# Interface edits in a nanobody designed against a BolA-like protein

A helical tyrosine marked the site chosen on the BolA-like protein, sharing its helix with an arginine, a valine, a histidine and a glutamine. The site continued across alanine-rich strands and their neighbouring loops. All structures and changes in binding described here were predicted by computation, and none was observed experimentally.

Target sequence: MPMDARDIETMIKAALPDAQVTIRDLAGDGDHYAATVISESFRGKSRVQQHQIVYQSLKGQMGGVLHALALQTGVPDA

Starting nanobody: EVQLLESGGGEVQPGGSLRLSCAASGFTSDDSADSWYRQAPGKQREWVSVINTVGLIFYAESVKGRFTISRDNAKNTLYLQMSSLRAEDTAVYYCAKIDLGGGGNPHLYWGQGTLVTVKP

Folding the sequences together gives this model.
Amino acid sequence: MPMDARDIETMIKAALPDAQVTIRDLAGDGDHYAATVISESFRGKSRVQQHQIVYQSLKGQMGGVLHALALQTGVPDA
Amino acid sequence: EVQLLESGGGEVQPGGSLRLSCAASGFTSDDSADSWYRQAPGKQREWVSVINTVGLIFYAESVKGRFTISRDNAKNTLYLQMSSLRAEDTAVYYCAKIDLGGGGNPHLYWGQGTLVTVKP
């Protein structure tokens, strides 16, 4: 069962309650997403660490029902 | 002009190996999630593997332990090393790229496909 953008956002925000999440379903197929995630939790972390935090929030769904998710991550403006 | 071109397909015996390549050209950003899909005759296209923008890798359960995705950013080339091939791996294999773009306009691109046939 594919995850839709709302499911992805819900899981991210459950792990990162402050996150600002923008998600696009690039083909309308529930299978190719681009997302931007902004959270204070990323401050001081490397880009790899920031991406790992996001994928961990999806609780193993990457490789299960979620296949292609391209990420941009950042910190909120001060 | 943006292009993705797969190569390396062919006929192989069960238990054999092949290495697929996907050469990318015309892209102006190196921020992408790159993936392999396959489509067997009469079936829907199915996801095989992805390597994300920072190099984190995920596989479909049906190929774990047999297939390895990799990427050479200097050559703009995505690879799929396939081993322990089975008849059910017969399909046209496609690469796909989610290019994040320098201006925040992500796009999904597909290659033309390369045929892999595993003979009984």
């Amino acid at each position: 069962m594919p995850m839709d953008a709302r499911d992805i956002e819900t899981m991210i925000k459950a792990a990162l309650p402050d996150a600002q999440v923008t998600i696009r379903d690039l083909a309308g197929d529930g299978d190719h997403y681009a997302a931007t995630v902004i959270s204070e939790s990323f401050r001081g972390k490397s880009r790899v660490q920031q991406h790992q935090i996001v994928y961990q929030s999806l609780k193993g769904q990457m490789g299960g029902v979620l296949h292609a998710l391209a990420l941009q991550t950042g910190v909120p403006d001060a | 002009e943006v292009q993705l071109l797969e190569s390396g397909g062919g006929e192989v015996q069960p238990g054999g190996s092949l290495r697929l390549s996907c050469a990318a050209s015309g892209f102006t950003s190196d921020d992408s999630a790159d993936s392999w899909y396959r489509q067997a005759p009469g079936k829907q296209r199915e996801w095989v593997s992805v390597i994300n923008t920072v190099g984190l890798i995920f596989y479909a359960e049906s190929v774990k332990g047999r297939f390895t995705i990799s990427r050479d950013n200097a050559k703009n080339t995505l690879y799929l090393q396939m081993s322990s091939l089975r008849a059910e791996d017969t399909a046209v294999y496609y690469c796909a790229k989610i290019d994040l773009g320098g201006g925040g306009n992500p796009h999904l691109y597909w290659g033309q496909g390369t045929l892999v046939t595993v003979k009984p």

Residues were numbered sequentially along each chain, not by an antibody convention. In the starting model, the binder's CDR2 loop lay against the helix bearing target Tyr55, CDR1 reached target Arg47 and Ala70, and CDR3 covered the strands. Framework residues met target loops at His32 and His67. Each variant was made from the running best, initially this design.

## Leu100Asn/Asn105Leu

In CDR3, binder Leu100 rested on target Ala70 and Gln72, while Asn105 grazed target Arg24. For Leu100Asn/Asn105Leu, predicted binding was much lower. No reliable pose emerged, so the new contacts could not be read. Losing nonpolar cover over the strand was one possible cause.

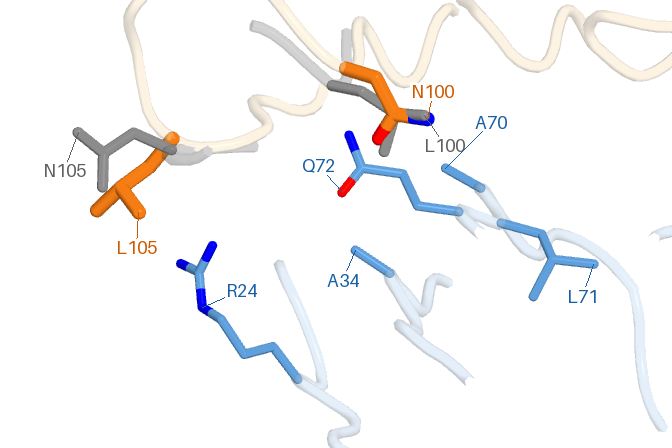
Leu100Asn/Asn105Leu near target Arg24, Ala70 and Gln72, with old side chains in gray, new ones in orange and target residues in blue. These views use one predicted model apiece and draw its polar contacts as dashes; the description keeps to bonds found in a majority of the models.

## Val50Asn/Leu56Thr

In CDR2, binder Val50 brushed target Met62 and His67, and Leu56 lay against target Gln52 and Tyr55. If these edits were made, binding would probably be little changed, and they were not kept. Asn50 remained marginal and Thr56 had no stable contact. Target Tyr55 lost its hydrogen bond to binder Asn52 but bonded to binder Thr53, perhaps in compensation.

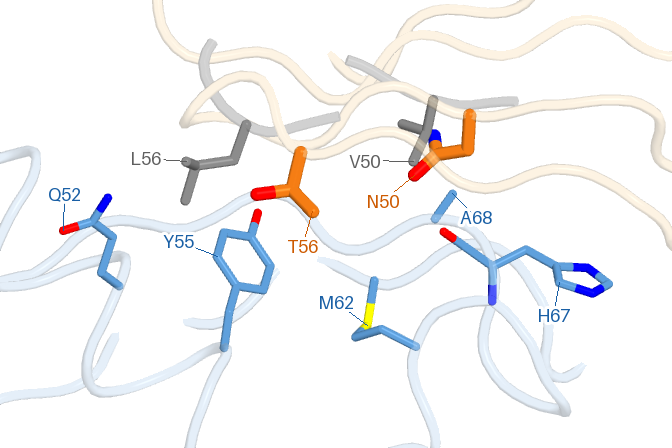
Val50Asn/Leu56Thr beside target Gln52, Tyr55, Met62 and His67.

## Ala33Thr/His107Gln

Binder Ala33, in CDR1, sat on target Ala70, and His107, in CDR3, scarcely reached target Leu26. With Ala33Thr/His107Gln, the binder was predicted to bind more avidly, and this became the running best. Thr33 stayed on Ala70, whereas Gln107 had no lasting contact. The larger threonine may have filled space above the alanine, but the contacts did not clearly explain the gain.

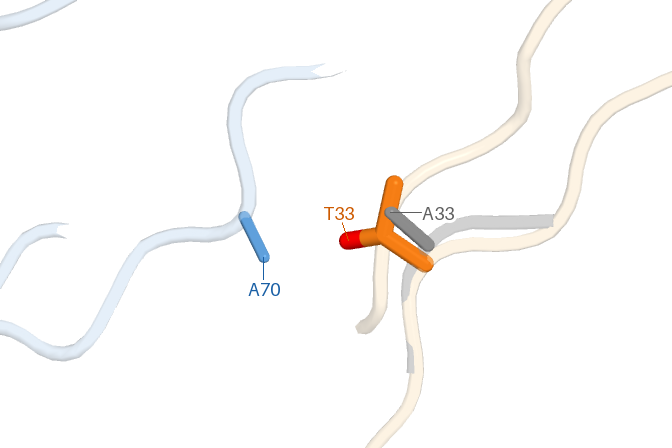
Ala33Thr beside target Ala70.

## Ser35Gly/Phe58Ile

Binder Ser35, in CDR1, skimmed target Ala68, while Phe58, in CDR2, leaned on target Tyr55 and Met62. For this pair, the computed binding verdict was unfavorable. Gly35 made no steady contact, and Ile58 kept Met62 but exchanged Tyr55 for target His67. Either the lost aromatic pairing or glycine's flexibility could have been responsible.

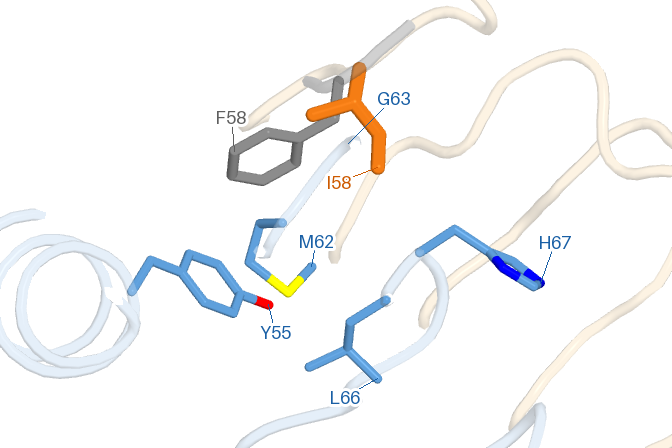
Phe58Ile among target Tyr55, Met62 and His67.

## Thr53Ser

Binder Thr53, in CDR2, made only glancing contact with target Arg47, His51 and Leu71. For Thr53Ser, predicted binding was higher, and the edit was carried forward. Ser53 formed a hydrogen bond with Arg47. Removing the methyl group plausibly let the hydroxyl turn toward the arginine's hydrogen-bond donors.

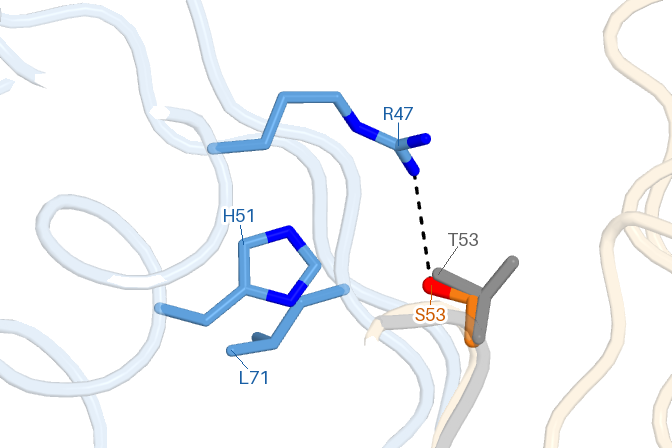
Thr53Ser with target Arg47, His51 and Leu71.

## Ser35Leu/Phe58Leu

Binder Ser35 lay just within reach of target Ala68, and Phe58 spanned target Tyr55 and Met62. If both became leucine, binding would probably be compromised, according to the model. Leu35 settled against Ala68, but Leu58 held only Met62, and binder Tyr37 lost its hydrogen bond to target Asp31. The added packing apparently did not repay these losses.

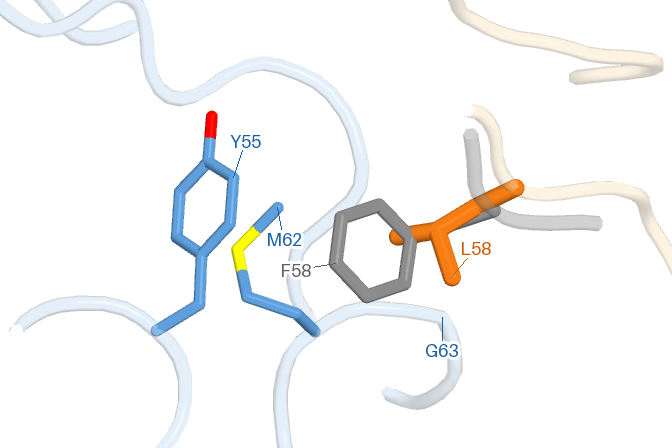
Phe58Leu beside target Tyr55, Met62 and Gly63.

## Thr33Leu/Asn105Gln

Binder Thr33 rested on target Ala70, and Asn105 by now hydrogen-bonded to target Arg24. With Thr33Leu/Asn105Gln, the binder was expected to bind more avidly, and both edits entered the running best. Leu33 spread across target Ala68, Leu69 and Ala70, while Gln105 only brushed Arg24. Binder Phe58 also reached target Gly63. The small alanines probably left room for a larger hydrophobic partner, although this variant did not separate the edits.

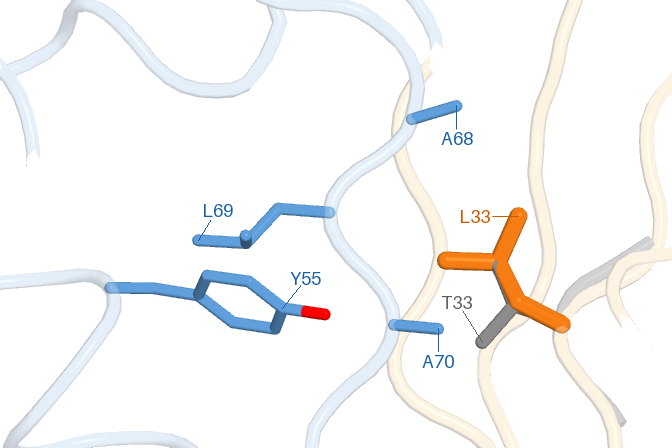
Thr33Leu with target Tyr55, Ala68, Leu69 and Ala70.

## Asn52His/Leu56Tyr

In CDR2, binder Asn52 hydrogen-bonded to target His51 and Tyr55, and Leu56 lay along target His51, Gln52 and Tyr55. Here the predicted binding verdict was strongly unfavorable. His52 bonded instead to the backbone of target Leu71, and Tyr56 lost His51. Two rings may have been too bulky to preserve the fit against the helix.

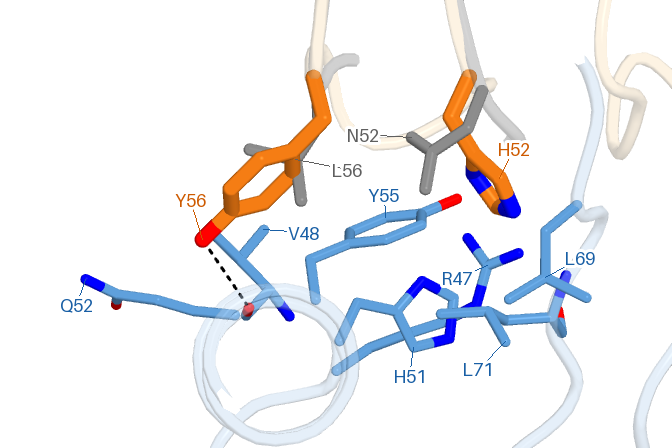
Asn52His/Leu56Tyr among target His51, Gln52, Tyr55 and Leu71.

## Leu33Gln

Binder Leu33 covered the target strand from Ala68 to Ala70. For Leu33Gln, modelled binding was far lower. Gln33 retained only Ala70, and binder Tyr37 traded contacts with target Asp31 and His32 for target His67. Because glutamine is close to leucine in size, this single edit suggested that the strand needed nonpolar cover.

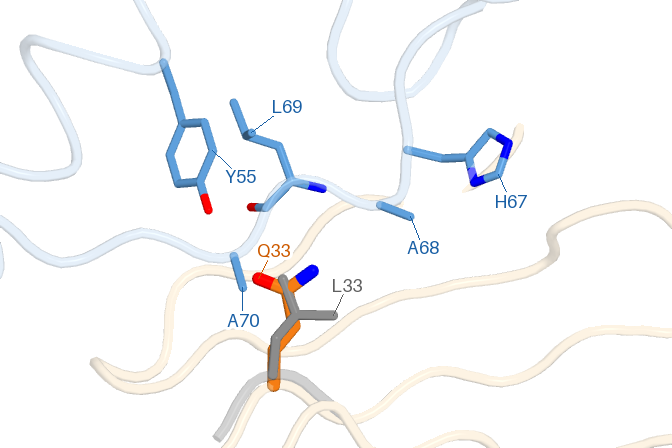
Leu33Gln with target His67, Ala68, Leu69 and Ala70.

## Leu108Lys

Binder Leu108, in CDR3, pressed against target His32. If it became lysine, binding was predicted to be severely compromised. Lys108 nevertheless kept His32 and gained a salt bridge with target Asp29, while binder Phe58 slipped off target Gly63. These contacts explained the result poorly. Stripping water from the charged amine may have cost more than the ion pair returned.

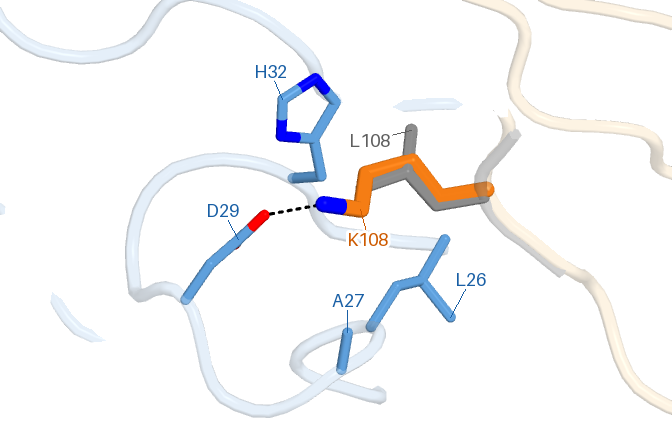
Leu108Lys near target Leu26, Asp29 and His32.

## Asn52Asp/Gln105Pro

Binder Asn52 bonded to target His51 and Tyr55, whereas Gln105 hardly met target Arg24. With Asn52Asp/Gln105Pro, the binder was expected to bind much as before, and the running best stood. Asp52 preserved the hydrogen bonds, probably because it shares asparagine's shape and an accepting oxygen. Pro105 remained peripheral.

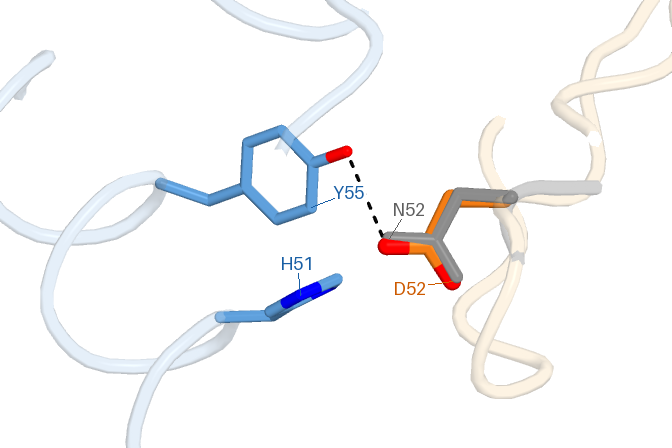
Asn52Asp beside target His51 and Tyr55.

## Leu56His/Phe58Trp

Binder Leu56 contacted target His51, Gln52 and Tyr55, and Phe58 contacted target Tyr55, Met62 and Gly63. The computed verdict on binding for this pair was heavily unfavorable. His56 lost Tyr55, and although Trp58 kept its partners, binder Asn52 no longer bonded to target His51. Together the new rings may have unsettled CDR2 on the helix.

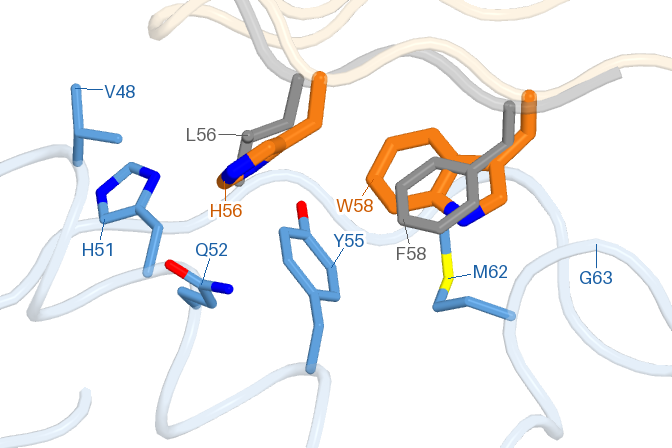
Leu56His/Phe58Trp among target His51, Gln52, Tyr55 and Met62.

## Leu56Val/Leu108Ile

Binder Leu56 stretched along the target helix, and Leu108 adjoined target His32. For Leu56Val/Leu108Ile, predicted binding was much lower. Val56 touched only target Tyr55, while Ile108 stayed on His32. Shorter reach at position 56 was a possible cause, but threonine had been tolerated there in an earlier background, so altered branching at 108 could also have mattered.

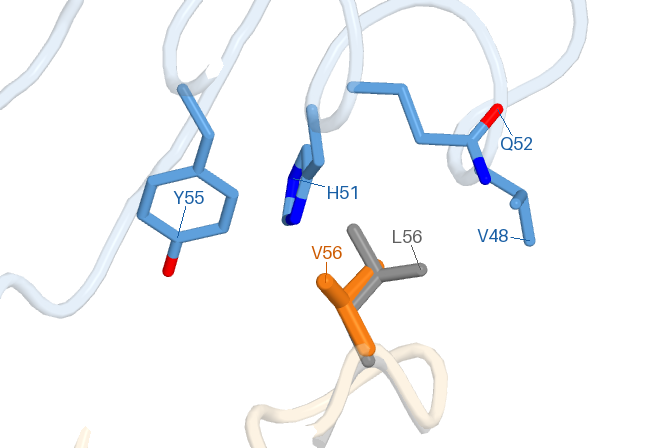
Leu56Val beside target His51, Gln52 and Tyr55.

## Val54Trp

Binder Val54, in CDR2, nestled among target Arg47, Val48 and His51. If it became tryptophan, modelled binding would be compromised. Trp54 kept the same neighbours, but binder Asp31 lost its salt bridge to target Arg47, and binder Asn52 its hydrogen bond to target Tyr55. The large indole probably displaced these nearby polar pairs.

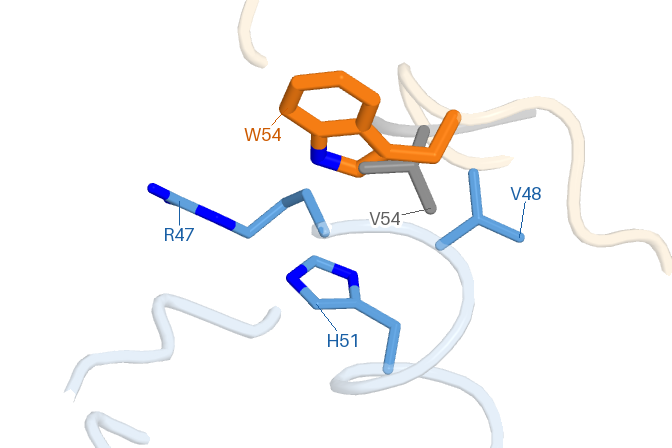
Val54Trp with target Arg47, Val48 and His51.

## Phe58Trp

Binder Phe58 bridged target Tyr55 and the target loop at Met62 and Gly63. With Phe58Trp alone, the binder was predicted to bind less avidly. Local contacts survived, but binder Tyr37 switched from target Asp31 to His67, and binder Pro106 left target Leu26, suggesting that the larger ring shifted the binder. The steeper fall for Leu56His/Phe58Trp implied an additional cost from His56.

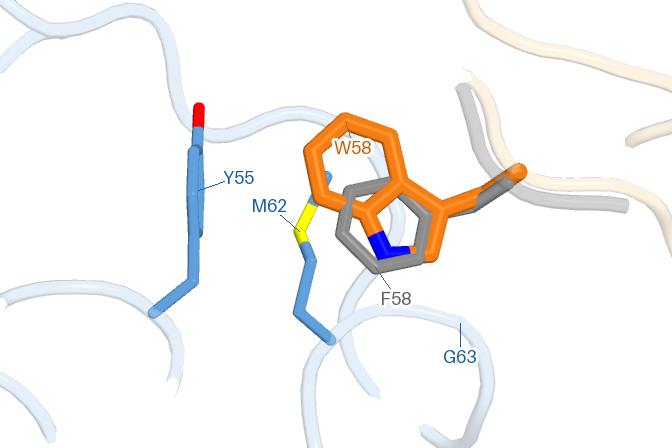
Phe58Trp beside target Tyr55, Met62 and Gly63.

## Phe58Tyr

This edit added a hydroxyl to the binder ring that lay on target Tyr55, Met62 and Gly63. The predicted binding verdict was neutral, and phenylalanine was retained. Tyr58 made the same contacts, consistent with the six-membered ring supplying the fit and the hydroxyl adding little.

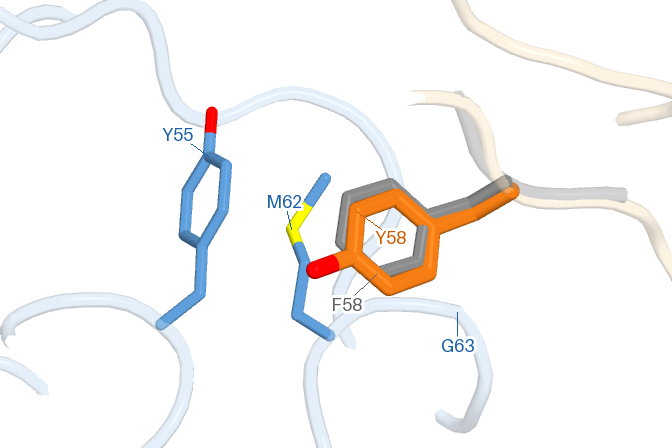
Phe58Tyr with target Tyr55, Met62 and Gly63.

## Phe58Ser/Leu100Lys

Binder Phe58 covered target Tyr55, Met62 and Gly63, and Leu100 covered target Ala70. For Phe58Ser/Leu100Lys, computed binding was far lower. Ser58 had no persistent contact, and Lys100 merely grazed target Gln72. Hydrophobic packing was thus lost at separate parts of the site, and either loss could have dominated.

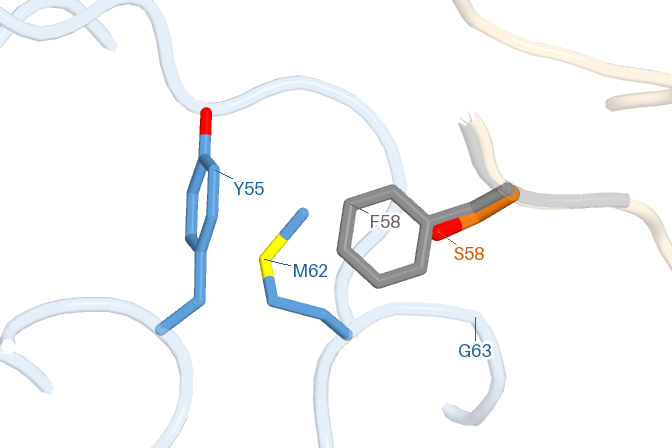
Phe58Ser near target Tyr55, Met62 and Gly63.

## Val54Ile

Binder Val54 sat against target Arg47, Val48 and His51. If it were lengthened to isoleucine, binding was expected to be greatly compromised. Ile54 exchanged Arg47 for target Gln52, binder Leu56 lost target His51 and Gln52, and binder Asn52 lost its bond to His51. As with tryptophan, extra volume seemed to disturb neighbouring contacts, though size alone did not explain why isoleucine fared worse.

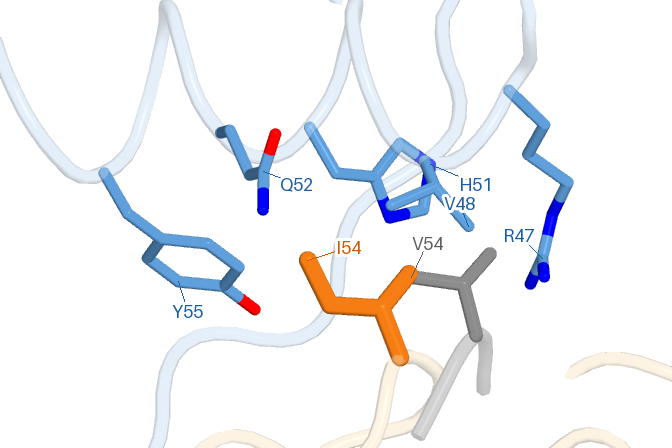
Val54Ile among target Arg47, Val48, His51 and Gln52.

## The resulting design and the preferences of the target

The overall best design carried Ala33Leu/Thr53Ser/Asn105Gln/His107Gln relative to the start. Its predicted binding was far better, and its interface was modelled with confidence.

Final sequence: EVQLLESGGGEVQPGGSLRLSCAASGFTSDDSLDSWYRQAPGKQREWVSVINSVGLIFYAESVKGRFTISRDNAKNTLYLQMSSLRAEDTAVYYCAKIDLGGGGQPQLYWGQGTLVTVKP

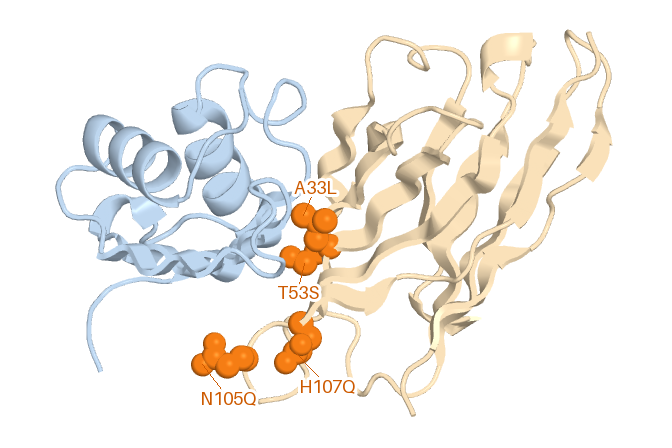
The whole final complex, with the target in pale blue, the binder in pale orange and side chains that differ from the start as orange spheres.

On the target's strands, the predictions favored nonpolar cover, most clearly leucine at binder position 33 over target Ala68 to Ala70. Binder Ile98, Leu100 and Pro106 extended that cover, though none was edited alone. Against target His32, leucine at binder position 108 was preferred to lysine. The binder's framework aromatics Tyr37, Trp47 and Trp110 met the target's loops and were never varied.

Along the helix, the predictions favored a closely sized CDR2: asparagine or perhaps aspartate at 52 to bond with target His51 and Tyr55, serine at 53 for target Arg47, valine at 54, and phenylalanine or tyrosine at 58 for target Tyr55 and Met62. Leucine was the safest choice at 56, although that evidence came from paired edits.

The predictions disfavored glutamine at binder position 33, added bulk at 54 and tryptophan at 58, and every variant lacking a ring at 58 fell behind. A new salt bridge did not ensure improvement. The favored side chains filled the available space while sparing existing polar links, including those from binder Asp31 to target Arg47 and from binder Tyr37 to target Asp31.